Interviewer: The target is a PCRF domain-containing protein, possibly a single domain of it: MTTIPVKKELLEELVDLKLKFLYDEIDKILAKWSYESPTQLLQDAKTGVLEEAEDDAITLKHLIDQREELFNLKRDWNNL

The starting nanobody, numbered sequentially like the target, is: QVQLVESGGGLVQAGDSLRLACAASGIEFFMFRMGWFRQAPGKEREYIARILSGSIYEYYADSVKGRYTISRDNAKNTAYLQMNSLKPEDTANYYCAAAGLDGLLGLDNGGAYWGQGTQVTVSS

A model of the two together, with the target as the first chain:
Amino acid sequence: MTTIPVKKELLEELVDLKLKFLYDEIDKILAKWSYESPTQLLQDAKTGVLEEAEDDAITLKHLIDQREELFNLKRDWNNL
Amino acid sequence: QVQLVESGGGLVQAGDSLRLACAASGIEFFMFRMGWFRQAPGKEREYIARILSGSIYEYYADSVKGRYTISRDNAKNTAYLQMNSLKPEDTANYYCAAAGLDGLLGLDNGGAYWGQGTQVTVSS
Repeated sequence: MTTIPVKKELLEELVDLKLKFLYDEIDKILAKWSYESPTQLLQDAKTGVLEEAEDDAITLKHLIDQREELFNLKRDWNNL
Repeated sequence: QVQLVESGGGLVQAGDSLRLACAASGIEFFMFRMGWFRQAPGKEREYIARILSGSIYEYYADSVKGRYTISRDNAKNTAYLQMNSLKPEDTANYYCAAAGLDGLLGLDNGGAYWGQGTQVTVSS
């Protein structure tokens, strides 16, 4: 594992930019299928109710997982 | 702490317009869905409009479609509800809500927050 030192303010800005991107991409998928809930879209794709969205559901899951990682990172370093 | 403050309510005549604002503090505003609900006396609370974090993905209840417009200004941490062609049946207490990614439908999950409400009264 390779690490480099960075200024906290720069890291915070980069994480916030990535989060904004992730929320926008999530919103695009939800809007495409006329869903308001990522959880409901993922469930419907899994159970076959919305079979045609399987590829987008995989993408959506990855976006949500990335968002969770960054959200947890922000929470952790704010508790320093 | 987290605070949602509605403004812009009042007494107006049928056919008039009003613009409600909901100023948010204490949250990362761009991460939240913003919504408007209303409750008329003796009735259940009604989910009337919602806007996702992206500012272009909107929902409206059938009762207000074509007359109401929701918007948000993420730089000002503020959501708006433009209400046109108001009718006496629009009389209600109007509430702003903020919720995480899966929130607003059913008022669950993700840190749902509520304002205190602003009264809109439409006389004939």

Designer: All structures and binding outcomes here come from computation, not measurement.

Interviewer: What does Tyr57→Gln do in the binder's CDR2?

Designer: The starting nanobody has no reliable placement on the target, so Tyr57 has no clear partner. Predicted binding is weaker with glutamine. The placement stays uncertain, leaving no contacts to explain why.

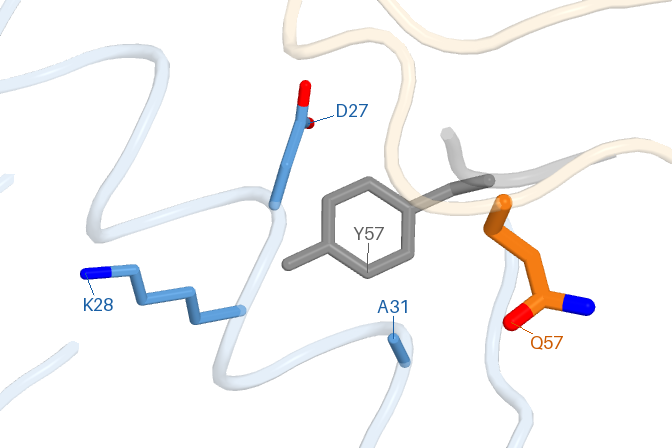
Tyr57→Gln near target Asp27, Lys28 and Ala31, with the old side chain gray, the new one orange and target residues blue. Each close-up shows one of several predicted models, with close polar atoms joined by dashes; the text counts only contacts that most of the models share.

Interviewer: How about Phe30→Tyr in CDR1 with Asp102→Arg in CDR3?

Designer: Neither original residue has dependable contacts. The pair is predicted to weaken binding. It adds a hydroxyl and reverses a charge, but without a settled complex, neither change can be singled out.

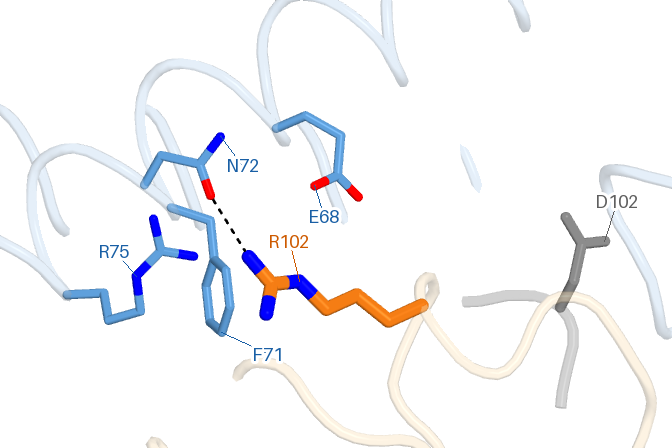
Asp102→Arg with target Glu68, Phe71, Asn72 and Arg75, the old binder overlaid on the new pose.

Interviewer: And Ser53→Val together with Tyr57→Gln, both in CDR2?

Designer: Again, what the old side chains touch is unclear. This design is a poorer predicted binder than the start, and its position is too uncertain to suggest a cause.

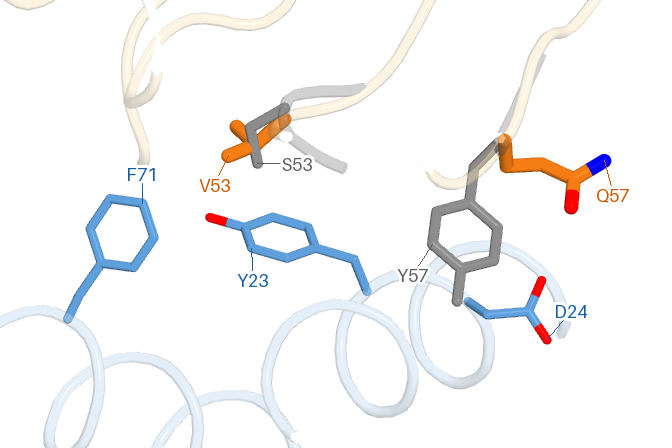
Ser53→Val and Tyr57→Gln with target Tyr23, Asp24 and Phe71, the old binder overlaid on the new pose.

Interviewer: What about Ser53→Met with Asp102→Asn?

Designer: The serine and aspartate have no established partners, and replacing them is predicted to weaken binding. Adding a long nonpolar side chain while removing a negative charge still yields no convincing complex.

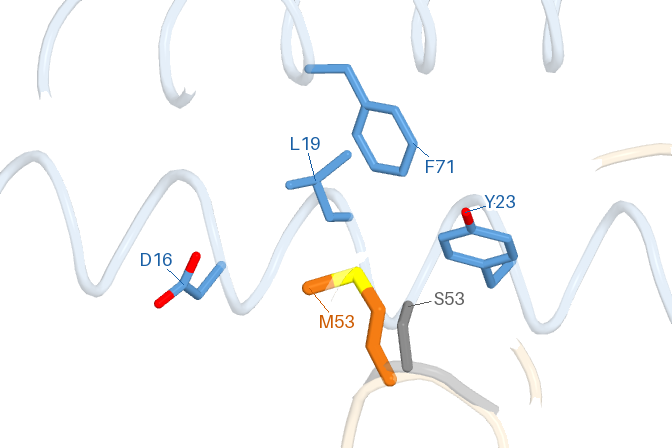
Ser53→Met with target Asp16, Leu19, Tyr23 and Phe71, the old binder overlaid on the new pose.

Interviewer: How does Arg50→Lys fare in CDR2?

Designer: Arg50's contacts are also unresolved. Predicted binding is essentially unchanged. Lysine keeps the positive charge, the placement remains doubtful, and the starting sequence stays the current lead.

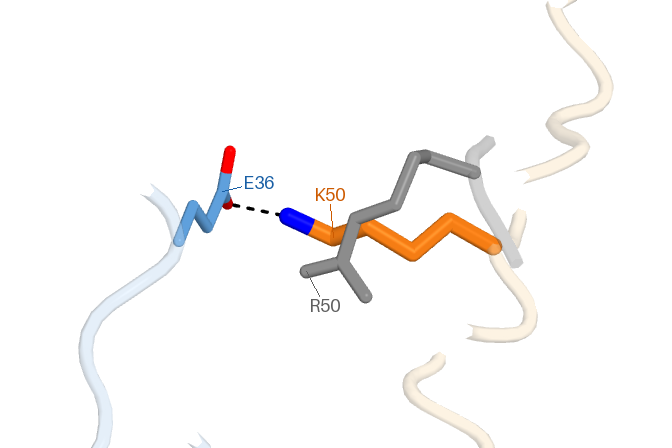
Arg50→Lys beside target Glu36.

Interviewer: What happens with Ile56→Arg in CDR2 and Leu104→Ile in CDR3?

Designer: Both begin as hydrophobic residues without definite partners. Predicted binding is much stronger, making this the current lead. The nanobody now has a credible placement, with Arg56 grazing target Lys28 and Ile104 grazing target Glu36. Such light contacts don't explain the gain. A positive charge may suit the nearby acidic residues, but the replacements arrive together, so neither gets the credit alone.

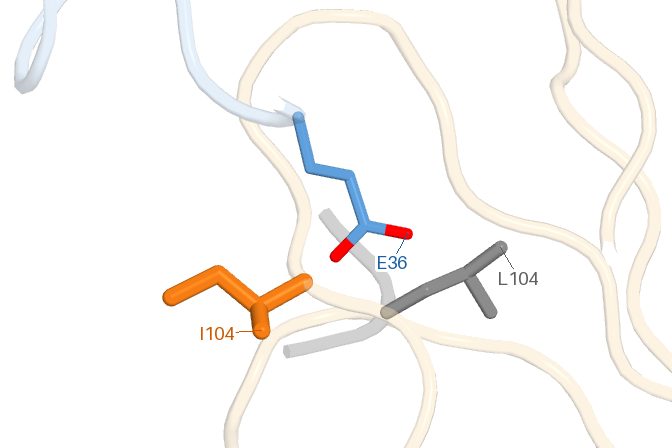
Leu104→Ile beside target Glu36.

Interviewer: What does Arg33→Lys do in CDR1?

Designer: Arg33 lies against Glu36, in a target loop, and hydrogen-bonds to its backbone. The replacement is predicted to strengthen binding greatly and joins the current lead. Lysine keeps the same interactions, while binder Asp102 gains hydrogen bonds to target Ser37 and to the side chain and backbone of Thr39. Perhaps lysine's smaller tip lets CDR3 settle against that stretch.

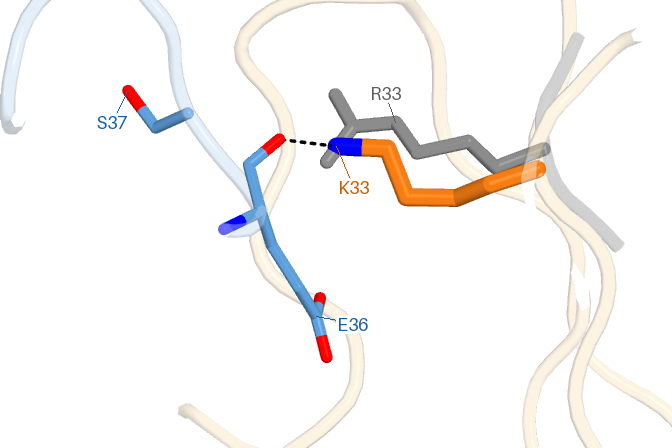
Arg33→Lys with target Glu36 and Ser37.

Interviewer: And Ser53→Val on this background?

Designer: Ser53 hydrogen-bonds to Asp27, on a target helix, through both its side chain and its backbone. Valine makes a much poorer predicted binder. It keeps the backbone bond and rests against target Tyr23, but has no hydroxyl to offer Asp27. Binder Phe30 also loses its contact with Tyr23. Although binder Asp102 gains packing against target Thr39, the new contacts apparently don't repay those losses.

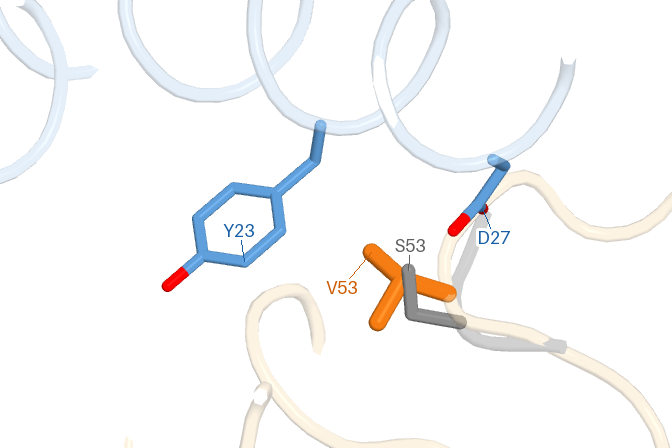
Ser53→Val with target Tyr23 and Asp27.

Interviewer: What comes of Glu28→Leu in CDR1 with Leu52→Ser in CDR2?

Designer: Glu28 has no lasting partner, while Leu52 sits against target Asp27. Predicted binding is far weaker. Leu28 only brushes target Lys74, and Ser52 still meets Asp27. Target Glu36 gains a salt bridge from binder Lys33 and packing from Ile104, but binder Phe30 comes away from target Tyr23. That loss, or serine's smaller bulk, may matter, though the replacements can't be separated.

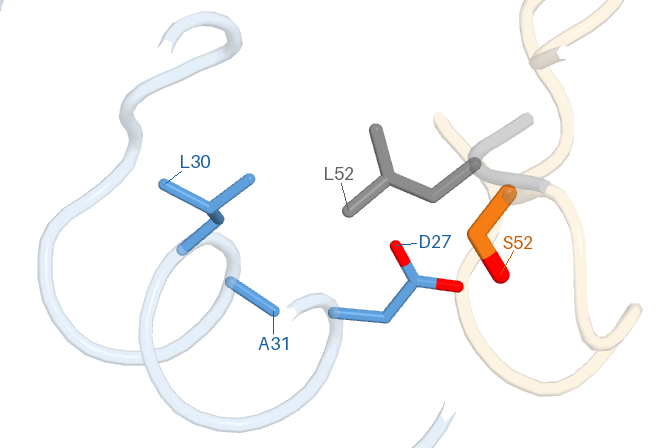
Leu52→Ser with target Asp27, Leu30 and Ala31.

Interviewer: How about Ser53→Lys with Gly103→Arg in CDR3?

Designer: In the current lead, Ser53 bonds to target Asp27 and Gly103 lightly touches target Glu36. The pair is predicted to weaken binding sharply, and the nanobody loses its reliable placement. Positive charges might seem suited to those acidic partners, but either long side chain may need more room than is available.

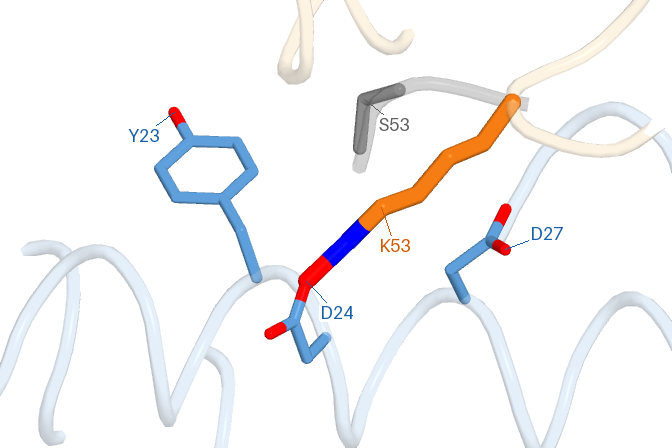
Ser53→Lys with target Tyr23, Asp24 and Asp27.

Interviewer: What about the CDR3 neighbours, Asp102→Gln and Gly103→Leu?

Designer: Asp102 hydrogen-bonds to target Ser37 and Thr39, and Gly103 skims target Glu36. This is a far poorer predicted binder, with no trustworthy complex. Glutamine is longer than aspartate and uncharged, so it may miss those bonds, while leucine could crowd or stiffen the loop. Either could be responsible.

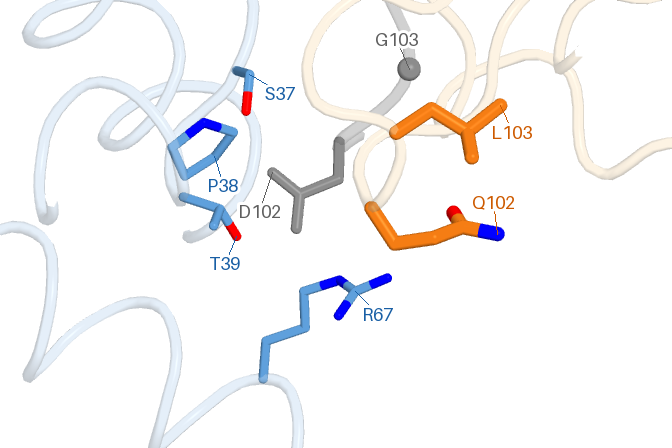
Asp102→Gln and Gly103→Leu with target Ser37, Pro38, Thr39 and Arg67, the variant overlaid on the earlier pose.

Interviewer: What does Tyr57→Gln do in the current lead?

Designer: Here Tyr57 lies across Asp27, Lys28 and Ala31 of the target helix. Predicted binding is much weaker, and the placement becomes uncertain. With the rest of CDR2 as it is, glutamine seems unable to make up for the ring's broad contact.

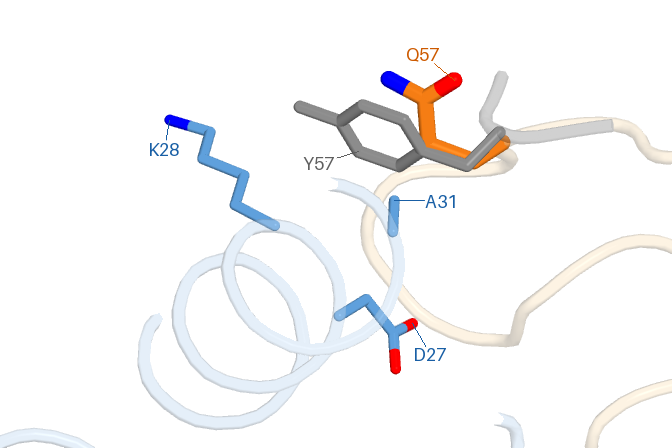
Tyr57→Gln with target Asp27, Lys28 and Ala31.

Interviewer: And Tyr57→Gly?

Designer: This removes the same ring from the same helical patch, and it is predicted to weaken binding severely. No dependable complex remains. Glycine has no side chain to cover that surface, and it may also loosen the loop.

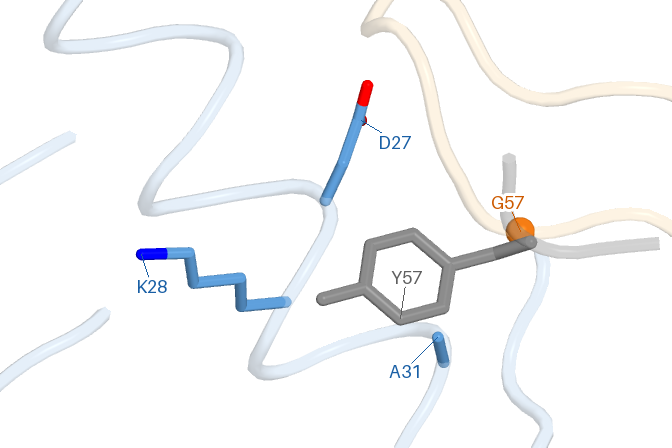
Tyr57→Gly with target Asp27, Lys28 and Ala31.

Interviewer: What happens when Ser55→Gly accompanies Tyr57→Gln in CDR2?

Designer: Ser55 has no consistent contact, while Tyr57 covers that patch of helix. Together, the replacements are predicted to strengthen binding, and both enter the current lead. Gly55 just reaches target Asp27. Gln57 rests on target Ala31 and hydrogen-bonds to the backbone of Leu30 and Tyr35.

Other binder contacts rearrange. Arg56 gains a salt bridge to target Asp24, and Leu52 moves from target Asp27 to Glu36. Tyr47 loses its hydrogen bond to Glu36, Ser53 loses its backbone bond to Asp27, and Glu28 approaches the like-charged target Asp16. Since glutamine alone fares badly, glycine's flexibility may let the loop take a shape in which the amide finds partners. Ser55→Gly isn't tested alone, so glutamine's own contribution remains uncertain.

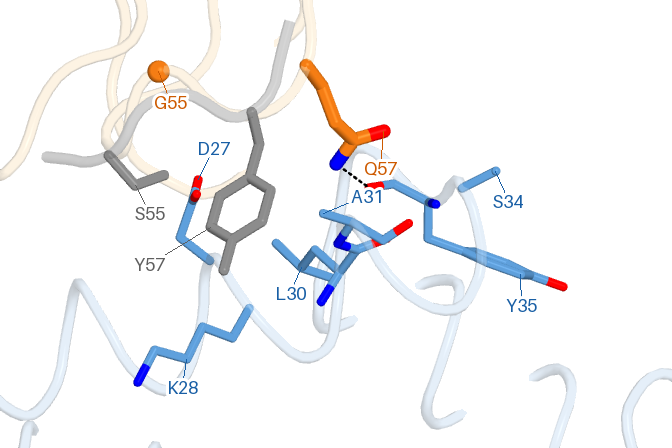
Tyr57→Gln and Ser55→Gly with target Asp27, Lys28, Leu30, Ala31, Ser34 and Tyr35.

Interviewer: What does Gly106→Asp do in CDR3?

Designer: Gly106 makes no sustained contact with the target. Predicted binding stays about level, and the current lead keeps glycine. Aspartate finds no partner either, so its charge probably sits too far away to matter.

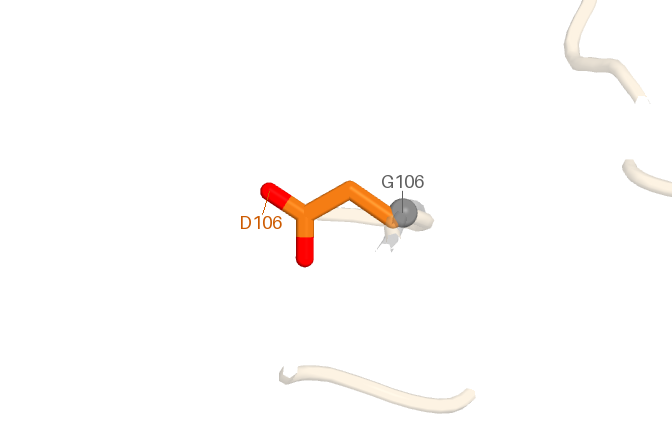
Gly106→Asp, with no target residue near enough to draw.

Interviewer: And Met31→Tyr in CDR1 with Asp102→Asn?

Designer: Met31 nestles against target Leu19, Tyr23 and Phe71, while Asp102 bonds to target Ser37 and Thr39. The result is a much poorer predicted binder, and it sits differently. Tyr31 keeps Leu19 and Tyr23 but misses Phe71. Asn102 still bonds to Thr39, though no longer to its backbone, and now uses its own backbone to reach Ser37.

Binder Phe30 loses target Leu19, and binder Arg56 loses its salt bridge to target Asp27. Easing the repulsion between binder Glu28 and target Asp16 doesn't compensate. A rigid ring may fit worse than flexible methionine, or a neutral amide may accept hydrogen bonds less well than aspartate; this design can't distinguish the two.

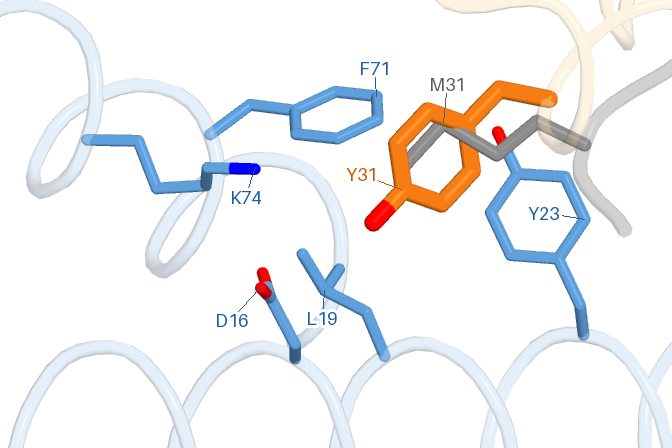
Met31→Tyr with target Asp16, Leu19, Tyr23, Phe71 and Lys74.

Interviewer: Which design comes out best overall?

Designer: The one carrying Arg33→Lys, Ser55→Gly, Ile56→Arg, Tyr57→Gln and Leu104→Ile. Its predicted binding is far stronger than the start's, and its interface is confidently modelled.

Its sequence is: QVQLVESGGGLVQAGDSLRLACAASGIEFFMFKMGWFRQAPGKEREYIARILSGGRQEYYADSVKGRYTISRDNAKNTAYLQMNSLKPEDTANYYCAAAGLDGILGLDNGGAYWGQGTQVTVSS

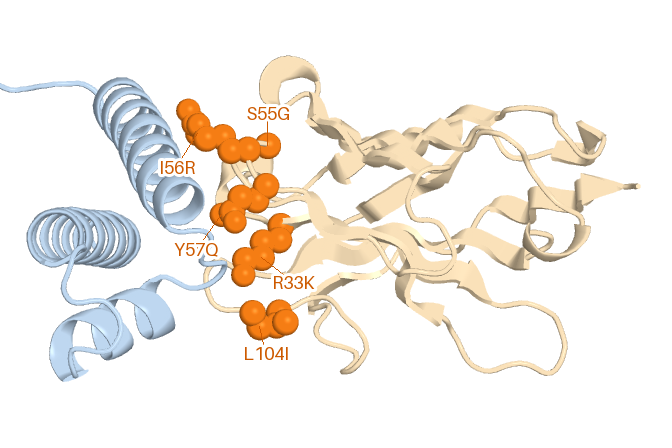
The whole final complex, with the target pale blue, the binder pale orange and side chains that differ from the start as orange spheres.

Interviewer: So what does this target want from a binder?

Designer: The predictions favor hydrophobic side chains around target Tyr23. Binder Phe30 covers Leu19, Lys20 and Tyr23; Met31 meets Leu19, Tyr23 and Phe71; and Leu101 lies against Tyr23, Ile26, Pro38 and Arg67.

They also favor positive partners for the target's acids: binder Arg56 for Asp24 and Asp27, despite nearby Lys28, and binder Arg50 for Glu36, which binder Leu52 and Tyr59 also flank.

The remaining anchors are hydrogen bonds. Binder Lys33, preferred over arginine, reaches the backbone of target Glu36, and the short, acidic Asp102 holds target Ser37 and Thr39. The backbone of binder Gly54 bonds to target Asp27. Binder Gln57 reaches the backbone of target Leu30 and Tyr35, but is favored only alongside Gly55.

The predictions discourage larger residues at binder position 53 and removing Tyr57 without another change to its loop. Bulk at 103 and replacing Asp102 also look risky, although that evidence comes only from paired replacements.